# Editing a nanobody against a cyanobacterial calcium-binding protein

The target is a calcium-binding protein from Cyanophyceae, possibly just one domain of it: MGEDRITDFDIERDIILINRTTFTAIDSGDSFENVFATVTSNNDAATEDAVIVYNTDNGNLFYNQNGSDAGLGSGGVFVTLDNAPVVDADNFSFVG

The starting binder is a 126-residue nanobody: QVQLQESGGGLVQAGGSLRLSCAASGGTLSPYVVAWFRQAPGKAREFAAGIDLYEGKTDYEDSVKGRFTISRDNAKNTMYLQMNSLKPEDTAVYYCAATANYGVVRRSDENEYDYWGKGTQVTVSS

Predicted structure:
Amino acid sequence: MGEDRITDFDIERDIILINRTTFTAIDSGDSFENVFATVTSNNDAATEDAVIVYNTDNGNLFYNQNGSDAGLGSGGVFVTLDNAPVVDADNFSFVG
Amino acid sequence: QVQLQESGGGLVQAGGSLRLSCAASGGTLSPYVVAWFRQAPGKAREFAAGIDLYEGKTDYEDSVKGRFTISRDNAKNTMYLQMNSLKPEDTAVYYCAATANYGVVRRSDENEYDYWGKGTQVTVSS
């Protein structure tokens, strides 16, 4: 429920720090391509294998705790980038 | 408790170079993002450069891109700002700052940063 809403995420300035001690489905050493995927609808986020799912239409970032299993497990939307920017590996740093 | 100390400031002619250092001590927190801010006389403090300490992703304010390079030495618990091709408008007090917060870090927003050094003066003469 600690969802944040960012109205003006700046792809040049801002970075999303993901703490693996909180986002425990992200294993140490996982590559960005293995943990991150994009979708165009919220419903599709629940069926993605990736642990971090970004809805490019509305800017929702999902934690997909249970992978390809139905639903999101204990996850859900953890931040919304209202301006729905194009983000990539440069905008994330995994810590912990 | 983390404490930050800048060094390396001074007087330099336009076109010259300086390297600033930011040494961290106190050891009980490991900051995740560190940055340099600068404040010219009579102006608001502004972001210059930032780097995350885990993956080394950098960011630069547009007016310093290509001239300034931020780097780190994790073994020395020290961050650096290499400043080349200095201009009179680079004259400012330079502050290093750090945050240990998670989530979206607005690297250019000084309110993101919990720890600040006292600043070091850089003066660029024409």

The site centres on the target strand running from Asp14 to Leu17, with the nanobody's CDR3 hydrogen-bonded alongside it, backbone to backbone. CDR2 reaches the target's C-terminal stretch around Ser93, while acidic binder residues pair with target Arg13. Numbering is sequential along each chain, with no antibody scheme applied.

All structures and binding outcomes here are computational estimates, never measured. Each design is made from, and compared with, the current lead, initially the starting nanobody.

## CDR2 and the CDR3 strand

The first design combines D52P, V105I and R107N, and is predicted to destabilize the complex severely. In the lead, binder Asp52 hydrogen-bonds to target Ser93, Val105 pairs with the backbone of target Ile15, and Arg107 bonds to the backbone of target Arg13. Proline cannot offer a side-chain hydrogen bond and asparagine has less reach than arginine, but with no reliable model of the new complex, neither can be singled out.

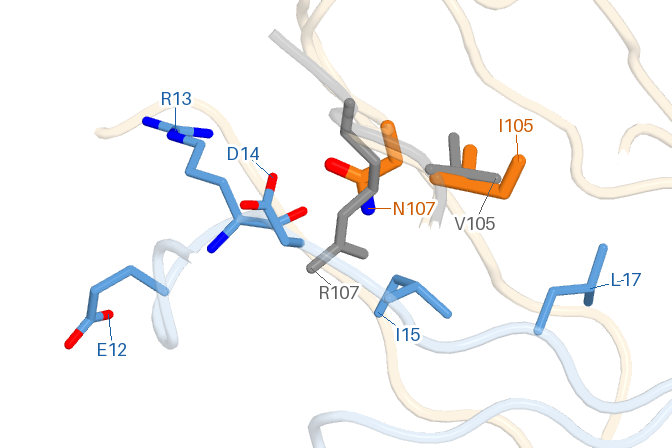
V105I and R107N near target Arg13, Ile15 and Leu17, with old side chains in gray, new ones in orange and target residues in blue. The close-ups each come from a single predicted structure, whose polar contacts are dashed; a bond that most other predictions lack is treated as absent in the text.

N101T with R106Y also brings a large predicted loss of stability. Binder Asn101 only grazes target Leu17, whereas Arg106 forms salt bridges with target Asp8 and Asp14. The new binding mode is uncertain, but putting a neutral ring between two carboxylates seems the likelier problem.

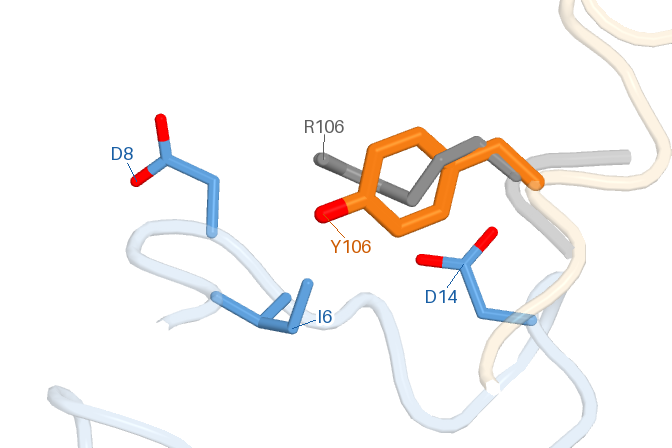
R106Y beside target Ile6, Asp8 and Asp14.

Pairing E55N with G103L is predicted to destabilize the complex. Binder Glu55 rests on target Ser93 and bonds to the backbone of Phe94, while Gly103 pairs with the backbone of target Leu17. Shortening the first or crowding the second could each be responsible, and the edited binder cannot be placed with confidence.

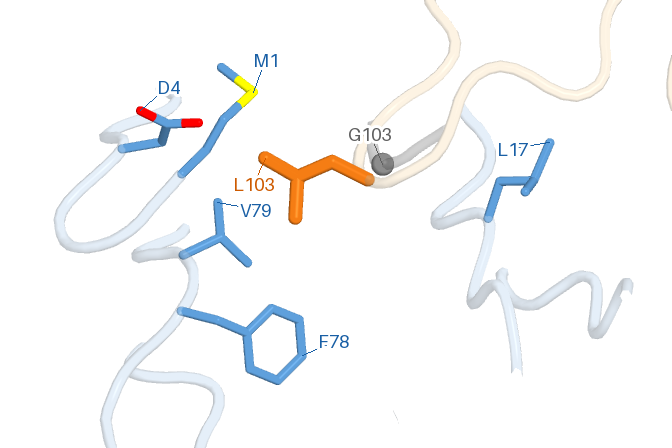
G103L among target Met1, Leu17, Phe78 and Val79.

## Arg13 and the nonpolar surface

S108Y alone is predicted to stabilize the complex, and becomes the current lead. The binder's serine hardly reaches target Arg13, but tyrosine packs against it, and aromatic rings are good partners for arginine. Elsewhere, binder Tyr54 gains contact with target Gly96, while Asp59 loses its salt bridge to target Arg13 and Lys57 slips off target Asp90. The new packing may outweigh those losses.

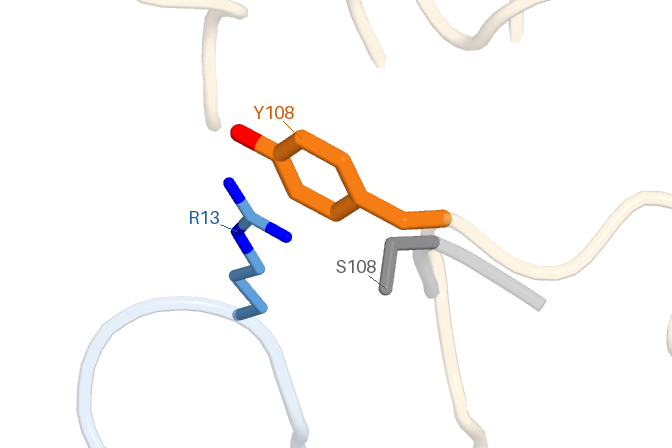
S108Y next to target Arg13.

A sharp predicted destabilization follows from V104L with R107K. In the lead, binder Val104 nestles against target Ile6 and Phe9, and Arg107 lies on target Ile15 while bonding to the backbone of Arg13. Both swaps keep the chemical class and change the shape, which may matter in a close fit, though no dependable structure shows how.

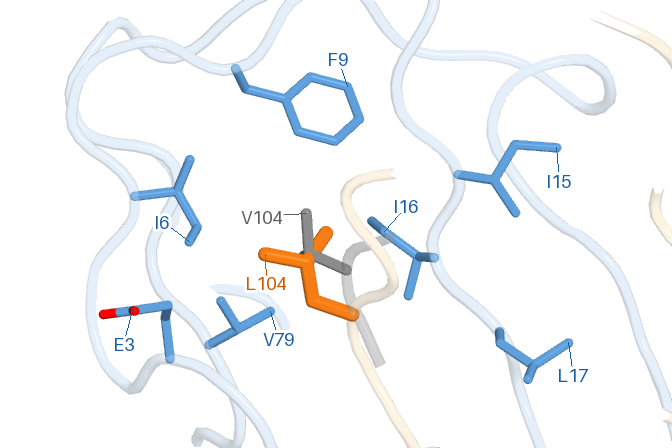
V104L near target Ile6, Phe9 and Ile16.

Together, Y32V, N101V and G103S are predicted to weaken the complex greatly. The binder gives up a ring that covers target Leu17 and Val95, alters the marginal contact at 101, and adds a side chain where Gly103 meets the target strand. No clear binding mode emerges to separate these effects.

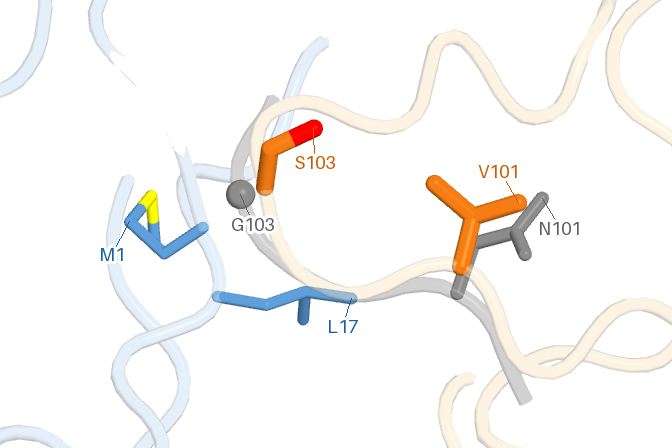
G103S and N101V near target Met1 and Leu17.

With D52S and R107K, predicted stability again falls steeply and the geometry is unresolved. Serine may be too short to keep binder Asp52's bond to target Ser93, and lysine lacks the flat, multi-donor tip that Arg107 brings to target Arg13 and Ile15. R107K has now appeared in two poor designs, but never alone.

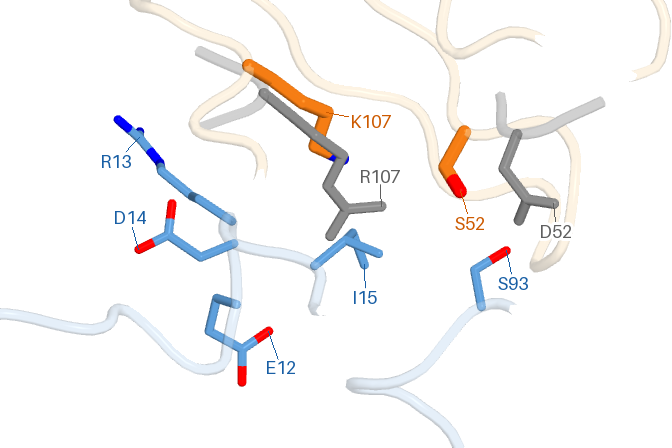
R107K and D52S with target Arg13, Ile15 and Ser93.

## Around Asn19 and Ser93

The single edit Y102K is predicted to destabilize the complex heavily. Binder Tyr102 packs against target Asn19, and a long, flexible, positive side chain is apparently a poor substitute. Without a trustworthy model, it is unclear whether charge or shape is the obstacle.

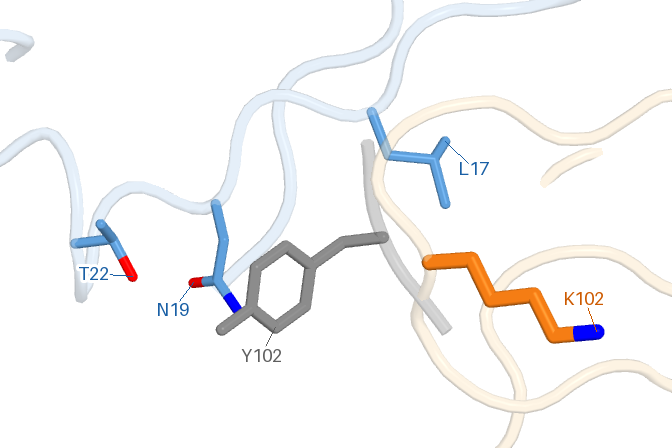
Y102K near target Leu17, Asn19 and Thr22.

Y32F plus R107Y yields a predicted gain in stability, and both edits carry forward. Binder Phe32 keeps its hold on target Val95 and trades Leu17 for Asn19. Tyr107 still covers target Ile15 but loses arginine's bond to the Arg13 backbone, so neither that bond nor a positive charge looks essential here. CDR2 also packs more closely, with Glu55 on target Phe94 and Lys57 on target Asp90 and Phe92. The credit belongs to the pair.

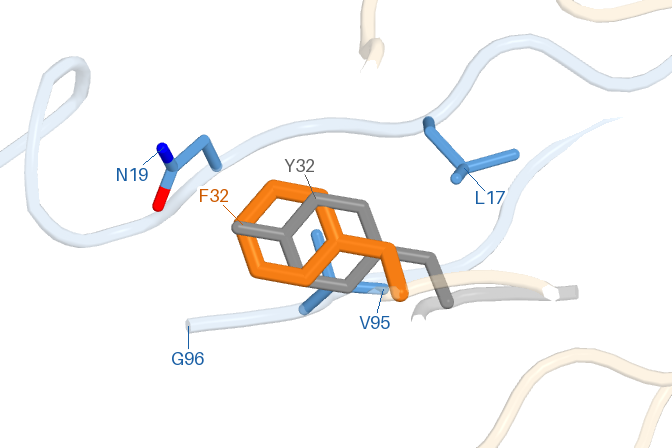
Y32F beside target Leu17, Asn19 and Val95.

D52E and Y102D together are predicted to stabilize the complex, making this the current lead. The longer binder Glu52 keeps the hydrogen bond to target Ser93 and now packs against it too. Tyr102 had been touching target Leu17 and Asn19 and bonding to Thr22; Asp102 instead bonds to Asn19, whose amide is a natural donor for a carboxylate. Binder Phe32 regains target Leu17 and Lys57 bonds to target Ser93, although CDR2's recent packing on Phe92 and Phe94 goes. Either edit could be driving the gain.

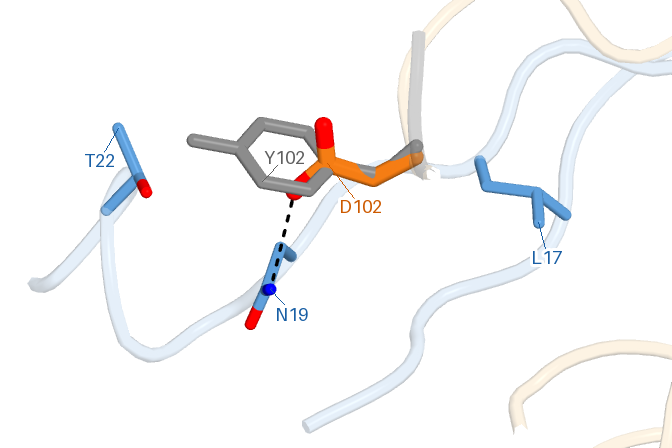
Y102D with target Leu17, Asn19 and Thr22.

## The CDR3 strand and its flanks

Combining G103Y with Y108E is strongly destabilizing in the prediction, and leaves no convincing arrangement of the complex. A bulky ring replaces the binder glycine that pairs with target Leu17. Meanwhile Tyr108, which in this lead packs on target Arg13 and bonds to Asp14, becomes an acid that Asp14 might repel. Both are plausible causes.

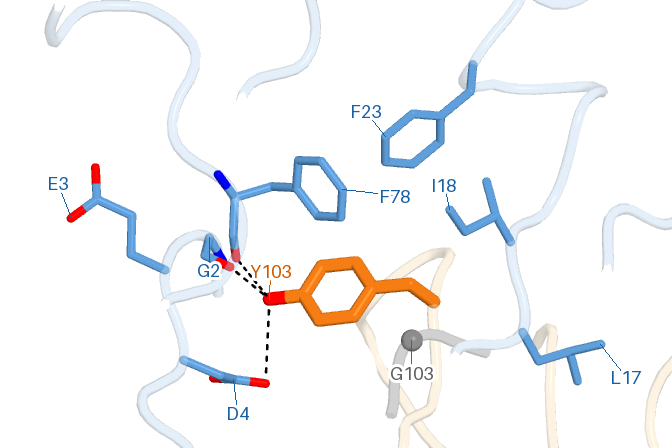
G103Y near target Asp4, Leu17, Ile18 and Phe23.

V105I on its own leaves predicted stability essentially unchanged, so the lead stays. The binder's isoleucine keeps the backbone bond to target Ile15 and the packing on Leu17, though valine's packing on Ile15 is lost. Both residues are β-branched and comfortable in strands, which may explain the tolerance. It also suggests that the first design suffered from its other edits.

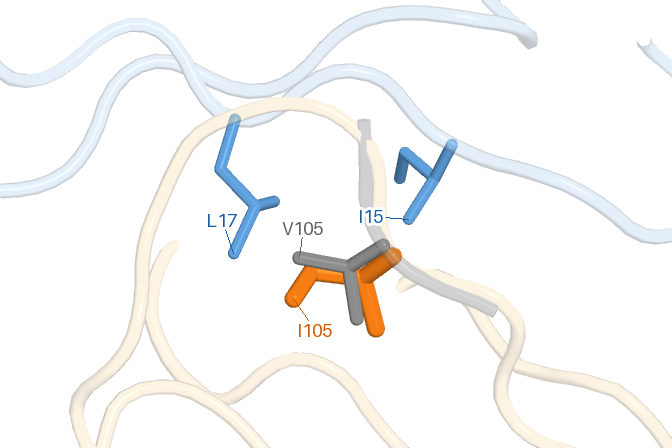
V105I against target Ile15 and Leu17.

For G103K, the prediction is a major destabilization. This isolates the binder position that pairs with the backbone of target Leu17. The lysine version cannot be modelled confidently, but leucine, serine and tyrosine also appeared here in poorer designs. A reasonable inference is that the loop needs glycine's small size or its freedom of backbone angles.

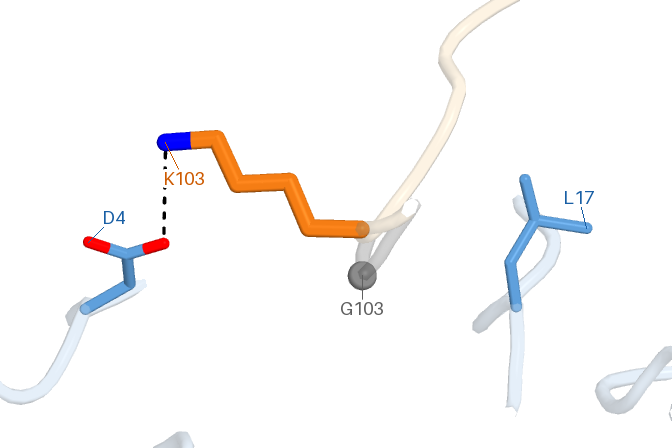
G103K near target Asp4 and Leu17.

The trio L29S, V105I and Y108S is predicted to stabilize the complex, and all three edits enter the current lead. Binder position 29 makes no lasting target contact before or after, and Ile105 behaves as it did alone. Restoring Ser108 gives up tyrosine's contacts with target Arg13 and Asp14. Binder Lys57 also loses its bond to target Ser93, and Glu61 its salt bridge to target Arg13.

In exchange, binder Arg106 bonds to the backbone of target Asp8, and Tyr107 pairs backbone to backbone with target Arg13. CDR3 may be seating better, though the contacts do not reveal which edit helps. Tyrosine's earlier advantage at 108 may have depended on its neighbours.

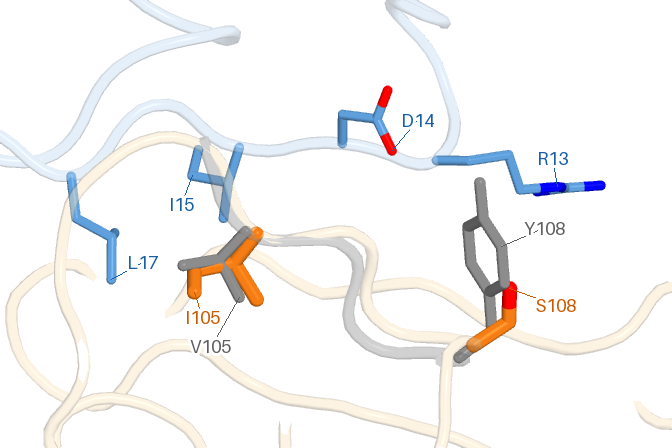
V105I and Y108S along target Arg13, Asp14, Ile15 and Leu17.

E55I with D102L lowers the predicted stability of the complex. Binder Ile55 touches target Asp90 in place of Ser93 and cannot make glutamate's bond to the Phe94 backbone. Leu102 packs on target Leu17 and Asn19 but forfeits the hydrogen bond to Asn19. Binder Lys57 also swaps its bonds to the backbone of target Ala89 and Phe92 for one to Ile11. Added nonpolar contact apparently fails to repay the lost polar anchors.

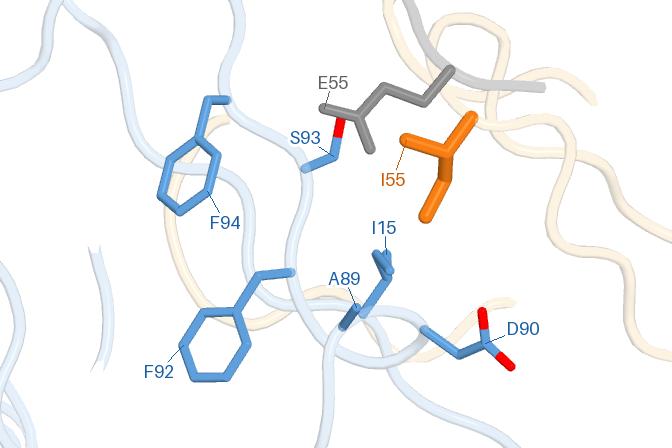
E55I near target Asp90, Phe92, Ser93 and Phe94.

V104L by itself is predicted to destabilize the complex substantially. The binder's leucine still touches target Ile6 and Phe9, and now reaches Asp14 as well, so lost contacts do not explain the result. The larger side chain may overfill the space or press against the charged aspartate. This edit could also account for the poor showing of V104L with R107K.

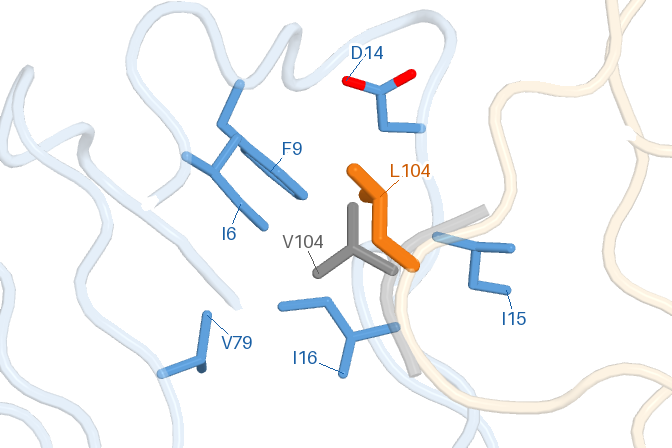
V104L among target Ile6, Phe9 and Asp14.

## What this target wants

The best design overall carries L29S, Y32F, D52E, Y102D, V105I and R107Y. Its complex is confidently modelled and predicted to be far more stable than the starting one.

Its sequence is: QVQLQESGGGLVQAGGSLRLSCAASGGTSSPFVVAWFRQAPGKAREFAAGIELYEGKTDYEDSVKGRFTISRDNAKNTMYLQMNSLKPEDTAVYYCAATANDGVIRYSDENEYDYWGKGTQVTVSS

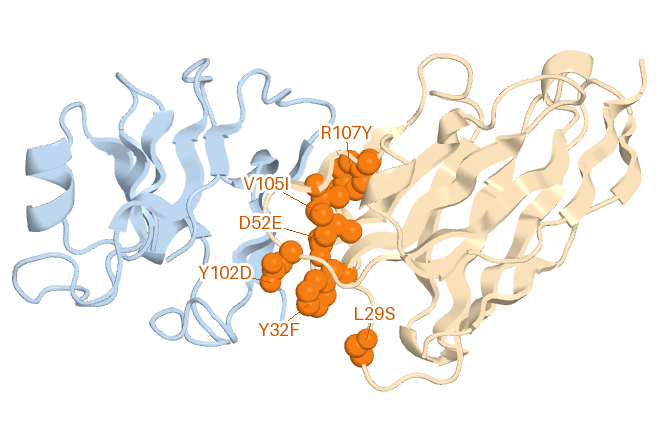
The whole final complex, with the target in pale blue, the binder in pale orange and side chains that differ from the start as orange spheres.

The predictions favor a CDR3 that runs along the target strand, with binder positions 103, 105 and 107 making backbone bonds to target Leu17, Ile15 and Arg13. They favor glycine at 103, valine at 104 against target Ile6 and Phe9, and valine or isoleucine at 105. The best design also keeps Arg106 between target Asp8 and Asp14, and uses rings at 107 and 32 to cover target Ile15, Leu17 and Val95.

Around that core, the favored side chains are mostly polar: Asp102 for target Asn19, Glu52 and Glu55 for target Ser93 and Phe94, Lys57 for the backbone of target Ala89 and Phe92, and Asp59 and Asp62 for target Arg13. These preferences rest on combined edits or modelled contacts, and the choice at 108 appears to depend on context.

The clearest things to avoid are lysine at binder 102 or 103 and leucine at 104, each predicted to be very costly alone. More tentatively, the predictions discourage any side chain at 103, removing the charge at 106, and trading the hydrogen bonds at 55 and 102 for hydrophobic bulk.